Designing a minibinder for a Rhizobium SMI1/KNR4 family protein

Target sequence: MEAKTVWAWYKQFSHDPAAVYDRISENFLKRVDPAEIARFKDEFGPVIPEVYERFLIEIGAGRLTEDITHKTTIAYYNCFPSPSEIAEILRRETVDWLIYPEFIDDDEIPCFELHNSSVLVFKKGEDAIYFPFGVTKFADSFDEFLFKLMSDCEFYTHRD

Starting binder: MTAEELIKEMQGSTVKEIKERLKELVKEYDIDELIDIADNDEELDNVTSNTALMILRKLKEEQ

Predicted structure:
Amino acid sequence: MEAKTVWAWYKQFSHDPAAVYDRISENFLKRVDPAEIARFKDEFGPVIPEVYERFLIEIGAGRLTEDITHKTTIAYYNCFPSPSEIAEILRRETVDWLIYPEFIDDDEIPCFELHNSSVLVFKKGEDAIYFPFGVTKFADSFDEFLFKLMSDCEFYTHRD
Amino acid sequence: MTAEELIKEMQGSTVKEIKERLKELVKEYDIDELIDIADNDEELDNVTSNTALMILRKLKEEQ
């Protein structure tokens, strides 16, 4: 599937940065203000892959809690962190997420929260998606990750 | 219960719960054995397997 088609599928869940959303049963992605990206870069440099920055600006950060195919809720996981959430993890300053600081290597950038509250990461210089510290690669690129996730909201639980 | 059974029982648990259980298991079982199980048990889902491996590798560094 072409990247344009995959991004269009996620864009249906995109909302303005100022949107307030209180239904946890629906997919909700809030577009990131480019100023927030700029502030993140001021502190950490350009460590987020360009494709993920575009995704955050054009589509958004947030939660995918809905299995549209089966019309059910996938509560409490499948989350793209905002630059602010990534920054908290990188500073090792998490208050409510003891697990993130402990389980992210120095050159890893969190990009996706799983249902058990662990994260998937980018590694420096790549937009492939990995489990932290490990060699397990879940996707060869962020666009492939988006396609796999669109096709199966729990694809990353399958061995292969 | 065997080490294999105890690790398999962790499927569906949070990272926090898996960490707490593995901290106790390393007192009773050899940590390299636990790492081998987490890495190679094909009945373990990929999230649980990688979560256990990540935690066990960090626990091993602390020993």

All structures and changes in binding described here are computed, not measured.

1. Where does D45L stand in predicted binding relative to the running best, at this point the starting binder? Result: Far behind. The binder's loop residue D45 rests against target T157, but with leucine the complex cannot be modelled reliably. The loop may need a polar side chain here, though that contact alone does not explain so large a loss.

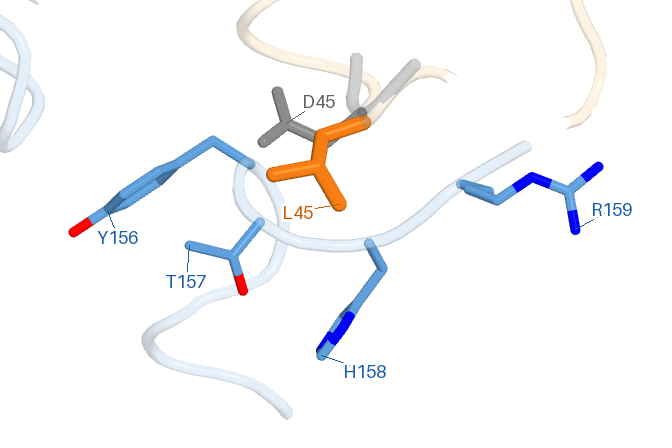
D45L near target Y156, T157, H158 and R159, with the old side chain gray, the new one orange and target residues blue. In every panel, a dashed line is a polar contact in that particular model; the text follows the consensus of the predictions, so the two can differ.

2. Would K16R be a step backward in predicted binding? Result: No, more like standing still. In the binder's helix 2, lysine grazes target I99, while arginine grazes target Y100. Both are long, positive and only marginally involved. The running best is unchanged.

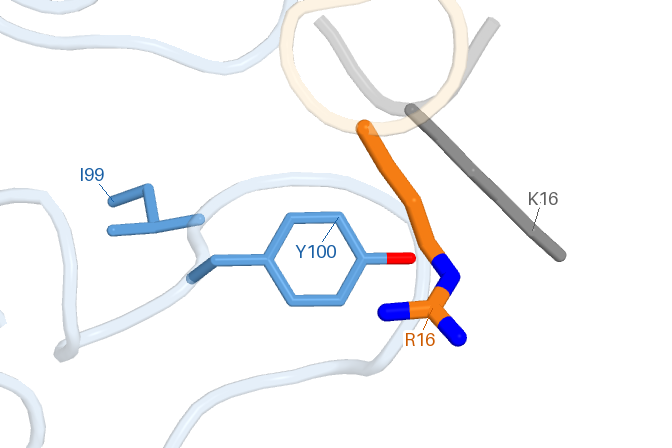
K16R beside target I99 and Y100.

3. Is E61R predicted to strengthen or weaken the complex? Result: It strengthens it and is carried forward. E61, in the binder's helix 4, has no lasting contact. Arginine forms a salt bridge with target D105 and lies against target F133, so a positive charge appears to suit this acidic spot. Binder R57 gains hydrogen bonds to the backbone of target F133 and G134, and binder N46 to that of target Y156, although binder K58 loses its bond to target E102.

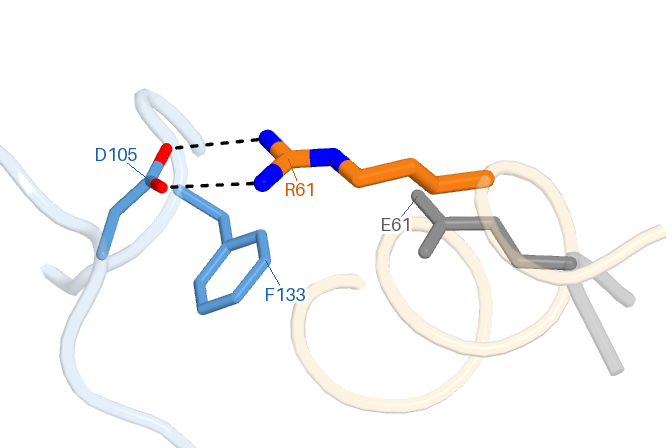
E61R with target D105 and F133.

4. How does N50D compare with the running best in predicted binding? Result: It falls far behind. Binder N50, in helix 4, sits against target F131 and V135 and hydrogen-bonds to T136. With aspartate, no dependable binding arrangement emerges. A charge beside hydrophobic residues can be costly, but that may depend on the surrounding binder sequence.

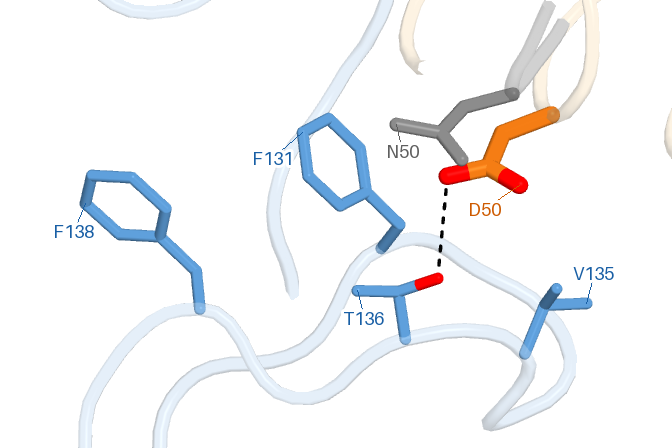
N50D among target F131, V135, T136 and F138.

5. Would V47T+S49Y be a step backward? Result: Yes, predicted binding worsens. In helix 4, binder V47 nestles among target L114, H115, N116, Y156 and T157, whereas the more polar threonine only brushes part of this pocket. Tyrosine at 49 leans on target R159 in place of serine's hydrogen bond, and binder T51 loses its bond to target N116. This variant alone cannot apportion the loss.

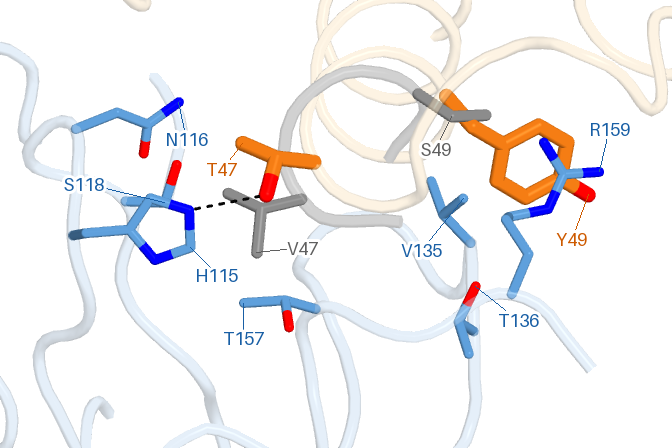
V47T+S49Y near target H115, N116, T157 and R159.

6. Does L44H+T51I strengthen or weaken the modelled complex? Result: It weakens it greatly, leaving the binder's placement uncertain. The backbone of binder loop residue L44 hydrogen-bonds to target R159, and T51 bonds to target N116. Isoleucine lacks threonine's hydroxyl, and histidine might reshape the loop; either could be responsible.

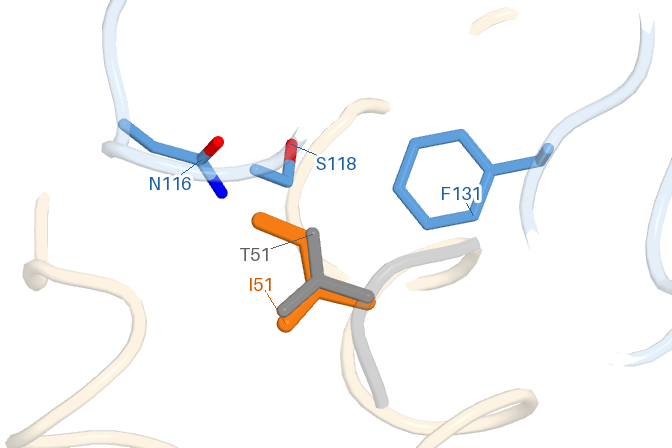
T51I near target N116, S118 and F131, with the variant laid onto the earlier design's pose.

7. Where does E42R+I55T stand against the running best in predicted binding? Result: Far behind, with no credible bound structure. Binder loop residue E42 lies just within reach of target R159, which arginine might repel. I55, in helix 4, meets target F103, where threonine would offer a less hydrophobic surface. The two effects are not separated.

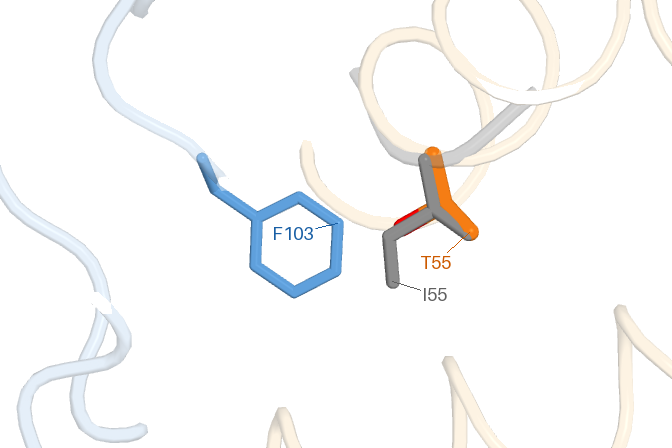
I55T beside target F103, with the variant laid onto the earlier design's pose.

8. Would S49A set predicted binding back? Result: No, it stays about level, and serine is retained. Alanine gives up the hydrogen bond to target R159 and hardly reaches that residue. The bond therefore seems dispensable, perhaps because the binder's backbone also holds R159.

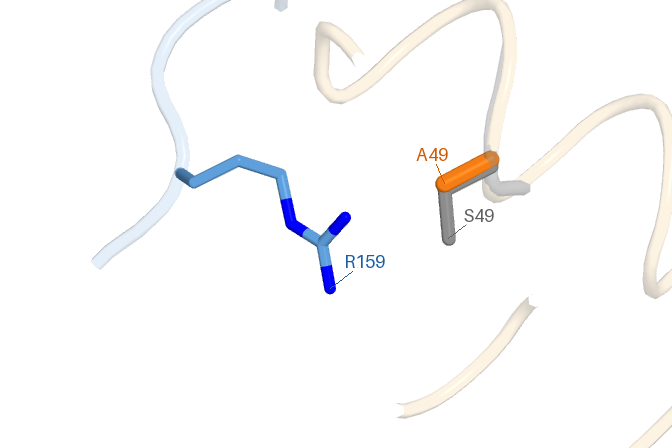
S49A beside target R159.

9. Is V47T alone predicted to strengthen or weaken the complex? Result: It weakens it. Threonine keeps only glancing contact with target N116 and T157, and binder V15 and T51 both lose hydrogen bonds to N116. Since threonine and valine have similar shapes, the pocket probably favors valine's nonpolar character. This mutation could also account for the loss in variant 5.

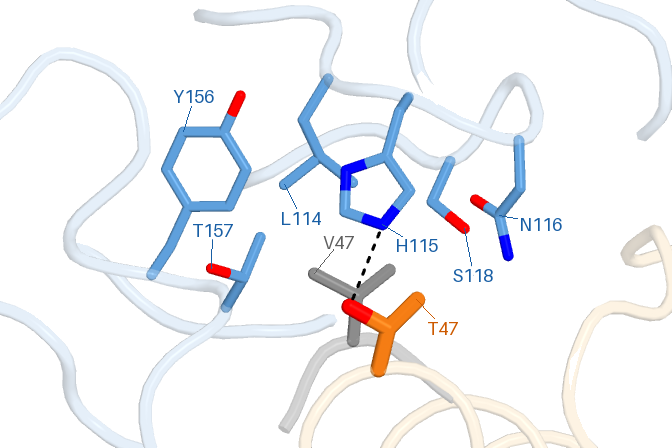
V47T among target L114, H115, N116, Y156 and T157.

10. How does V15I+N50W rank against the running best in predicted binding? Result: Far behind, and no trustworthy complex is obtained. Binder V15, in helix 2, fits among target Y100, F103, N116 and S118, with a backbone hydrogen bond to N116. Isoleucine may crowd that site, while tryptophan at 50 adds much bulk where asparagine bonds to target T136. Neither is tested alone.

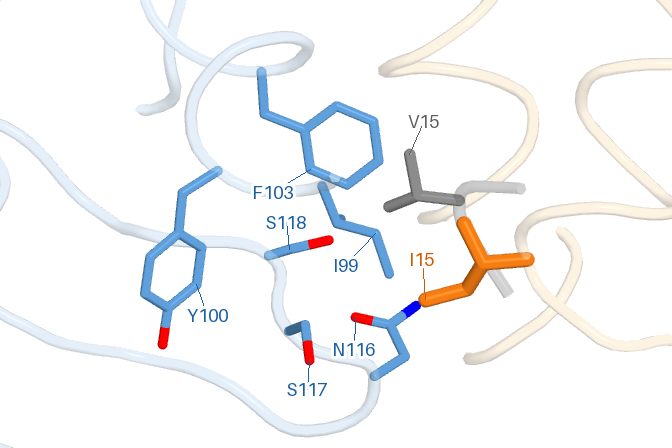
V15I among target Y100, F103, N116 and S118.

11. Would A38R+D45E+M54I be a step backward? Result: Yes, predicted binding worsens sharply, and the binder finds no convincing position. Its A38, in helix 3, only skims target R159, and D45 now skims T157 and R159. M54, in helix 4, lies against target F103, F131 and P132. Branched isoleucine may fit there less well than flexible methionine, but the other mutations could also contribute.

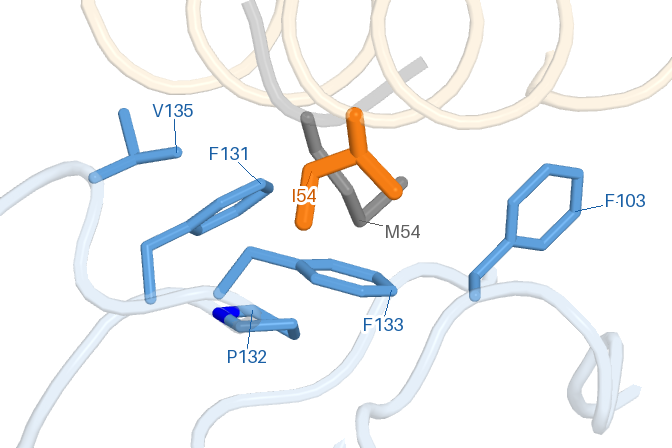
M54I near target F103, F131, P132 and F133.

12. Does L44E+M54Y strengthen or weaken the modelled complex? Result: It weakens it greatly, with no reliable structure to inspect. Glutamate puts a charge in the binder loop whose backbone holds target R159, and tyrosine brings a rigid ring to methionine's site by target F103 and F131. Loop disruption and crowding are both plausible.

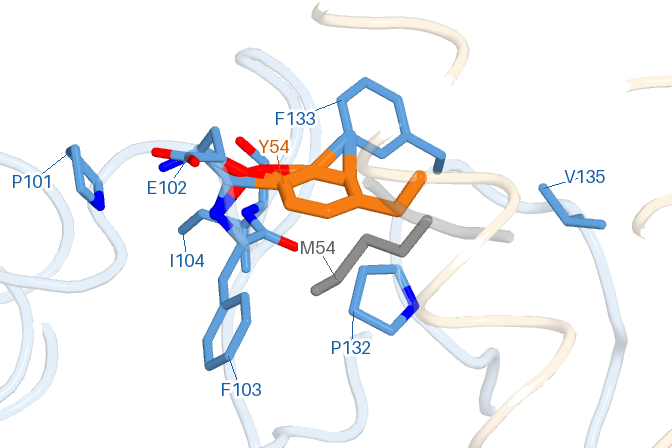
M54Y near target F103, P132 and F133.

13. Where does K19H+I55V stand relative to the running best in predicted binding? Result: Ahead, and both mutations are kept. Histidine, in helix 2, still contacts target F103 but gives up lysine's salt bridge to target E102, which binder K58 now makes. Valine also stays against F103, remaining nonpolar where variant 7's threonine is not. The backbone of binder S13 gains a hydrogen bond to target N116. The credit cannot be divided.

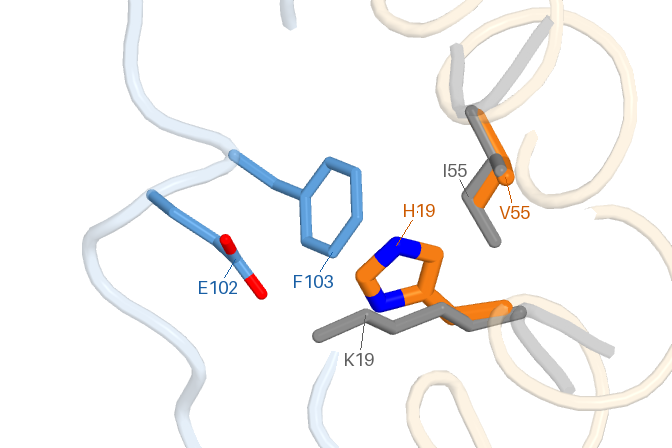
K19H+I55V with target E102 and F103.

14. Would N50D+L53I be a step backward in predicted binding? Result: No, a step forward, making this the running best. Aspartate preserves asparagine's contacts with target F131, V135 and T136, and isoleucine, also in helix 4, preserves leucine's with V135. Binder M54 gains target F133, while S13 loses its bond to target N116 and N46 leaves target H158. The contrast with variant 4 suggests that L53I or the intervening K19H+I55V makes aspartate acceptable, though the contacts do not show how.

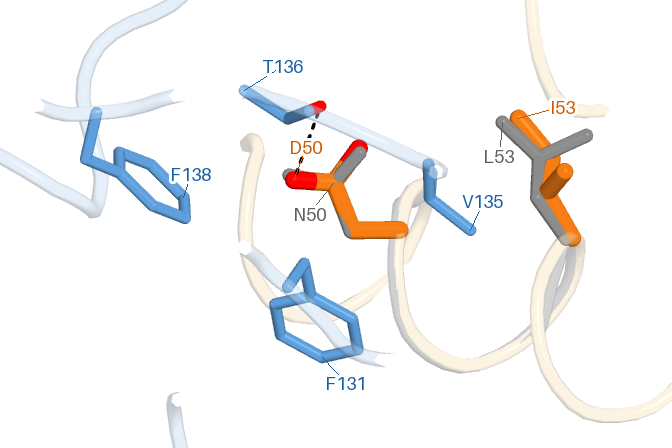
N50D+L53I near target F131, V135, T136 and F138.

15. Is K16I+A38F predicted to strengthen or weaken the complex? Result: It weakens it. Isoleucine touches target Y100, as lysine now does, and phenylalanine remains at the fringe of target R159. Elsewhere, binder V15 loses its backbone bond to target N116 and its contact with S118, and binder D41 replaces D39 in bonding to R159. Loosening around V15 may explain the decline.

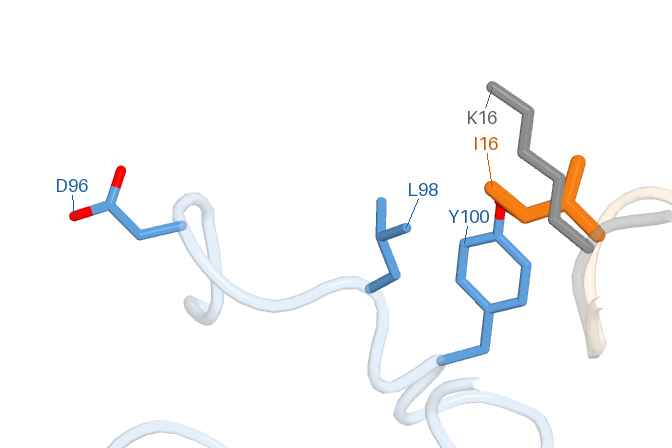
K16I near target D96, L98 and Y100.

16. How does K16E+M54F compare with the running best in predicted binding? Result: It is far behind, with no well-defined complex. Glutamate reverses the binder's charge beside target Y100. Phenylalanine replaces a methionine fitted among target F103, F131, P132 and F133, where a stiff ring may be awkward. Either could cause the loss.

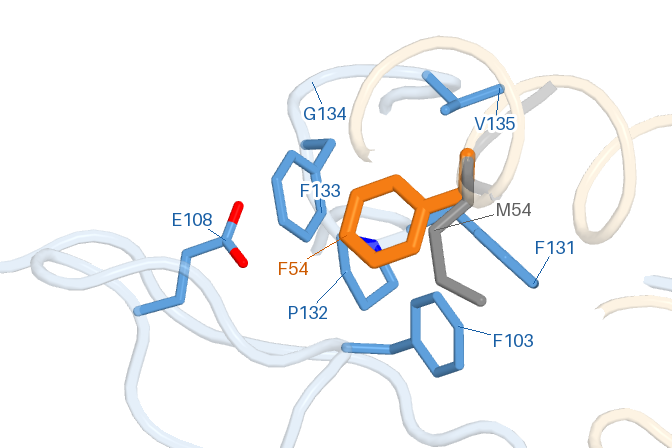
M54F among target F103, F131, P132 and F133, with the variant laid onto the earlier design's pose.

17. Would K16P+D36E+N46Q set predicted binding back? Result: No, it improves, and all three are carried forward. In helix 4, the longer glutamine trades asparagine's bond to the backbone of target Y156 for one to T136, reaches F138 and keeps the backbone pairing with T157. Proline stays against target Y100 and may steady the start of helix 2. Position 36, in helix 3, makes no stable contact either way. Binder T14 gains target N116 as V47 loses it, and D41 gains a backbone bond to target R159. Glutamine is a plausible, unproven source of the gain.

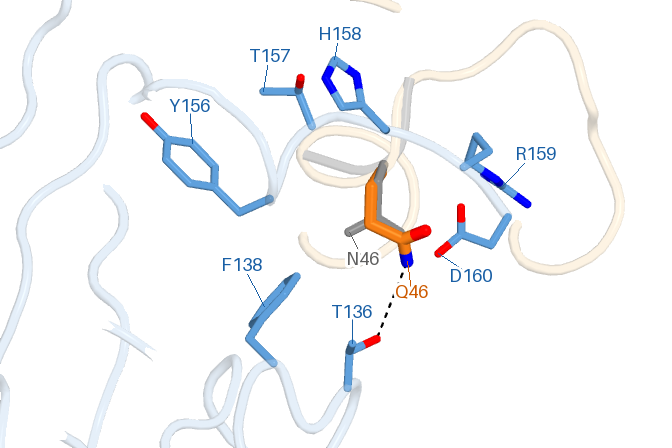
N46Q near target T136, F138, Y156 and T157.

18. Does Q46P+D50Y+M54Y strengthen or weaken the modelled complex? Result: It weakens it greatly. Proline, lacking a backbone NH, still touches target T157 but loses the backbone pairing, and both positions 46 and 50 lose their hydrogen bonds to target T136. The tyrosines spread further, reaching target F138 from 50 and S118 from 54. Binder T14, D39 and V47 lose contacts with target N116, R159 and L114, respectively. Added bulk apparently fails to make up for these losses.

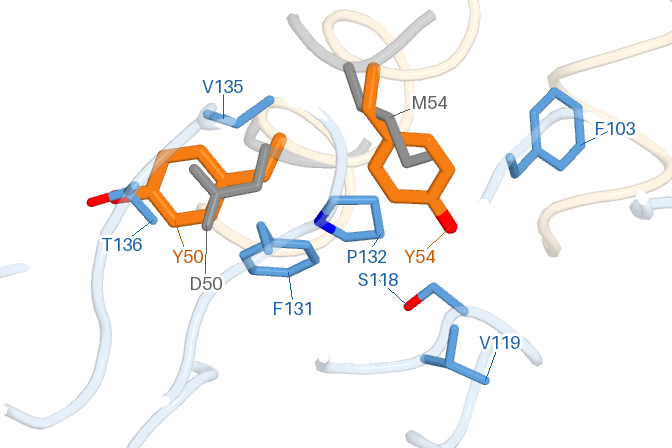
D50Y+M54Y near target F103, S118, F131 and T136.

The best design overall is variant 17, predicted to bind far better than the start, with a confidently modelled interface. It carries K16P+K19H+D36E+N46Q+N50D+L53I+I55V+E61R.

Final binder: MTAEELIKEMQGSTVPEIHERLKELVKEYDIDELIEIADNDEELDQVTSDTAIMVLRKLKREQ

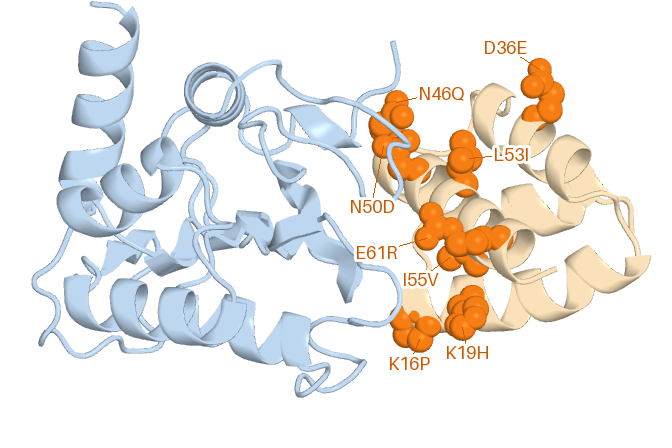
The final complex, with the target pale blue, the binder pale orange and side chains that differ from the start as orange spheres.

The predictions favor a binder with compact nonpolar side chains at V15 and V47, which fit on either side of target N116, and with hydrophobic I53, M54 and V55 covering target F103 and F131 to V135. They favor hydrogen bonding from binder Q46 and D50 to target T136, from T51 to N116, and from the binder's backbone to N116, T157 and R159. Aspartate at 50 is favored only in the later sequence context. At the end of helix 4, positive K58 and R61 suit target E102 and D105, with R61 the only gain traced to a single mutation.

Binder positions 16 and 49 tolerate some change. The predictions argue against threonine at 47 and leucine at 45. Large rings at 50, proline at 46 and replacements for L44, T51 or M54 also appear best avoided, although they are tested only alongside other mutations.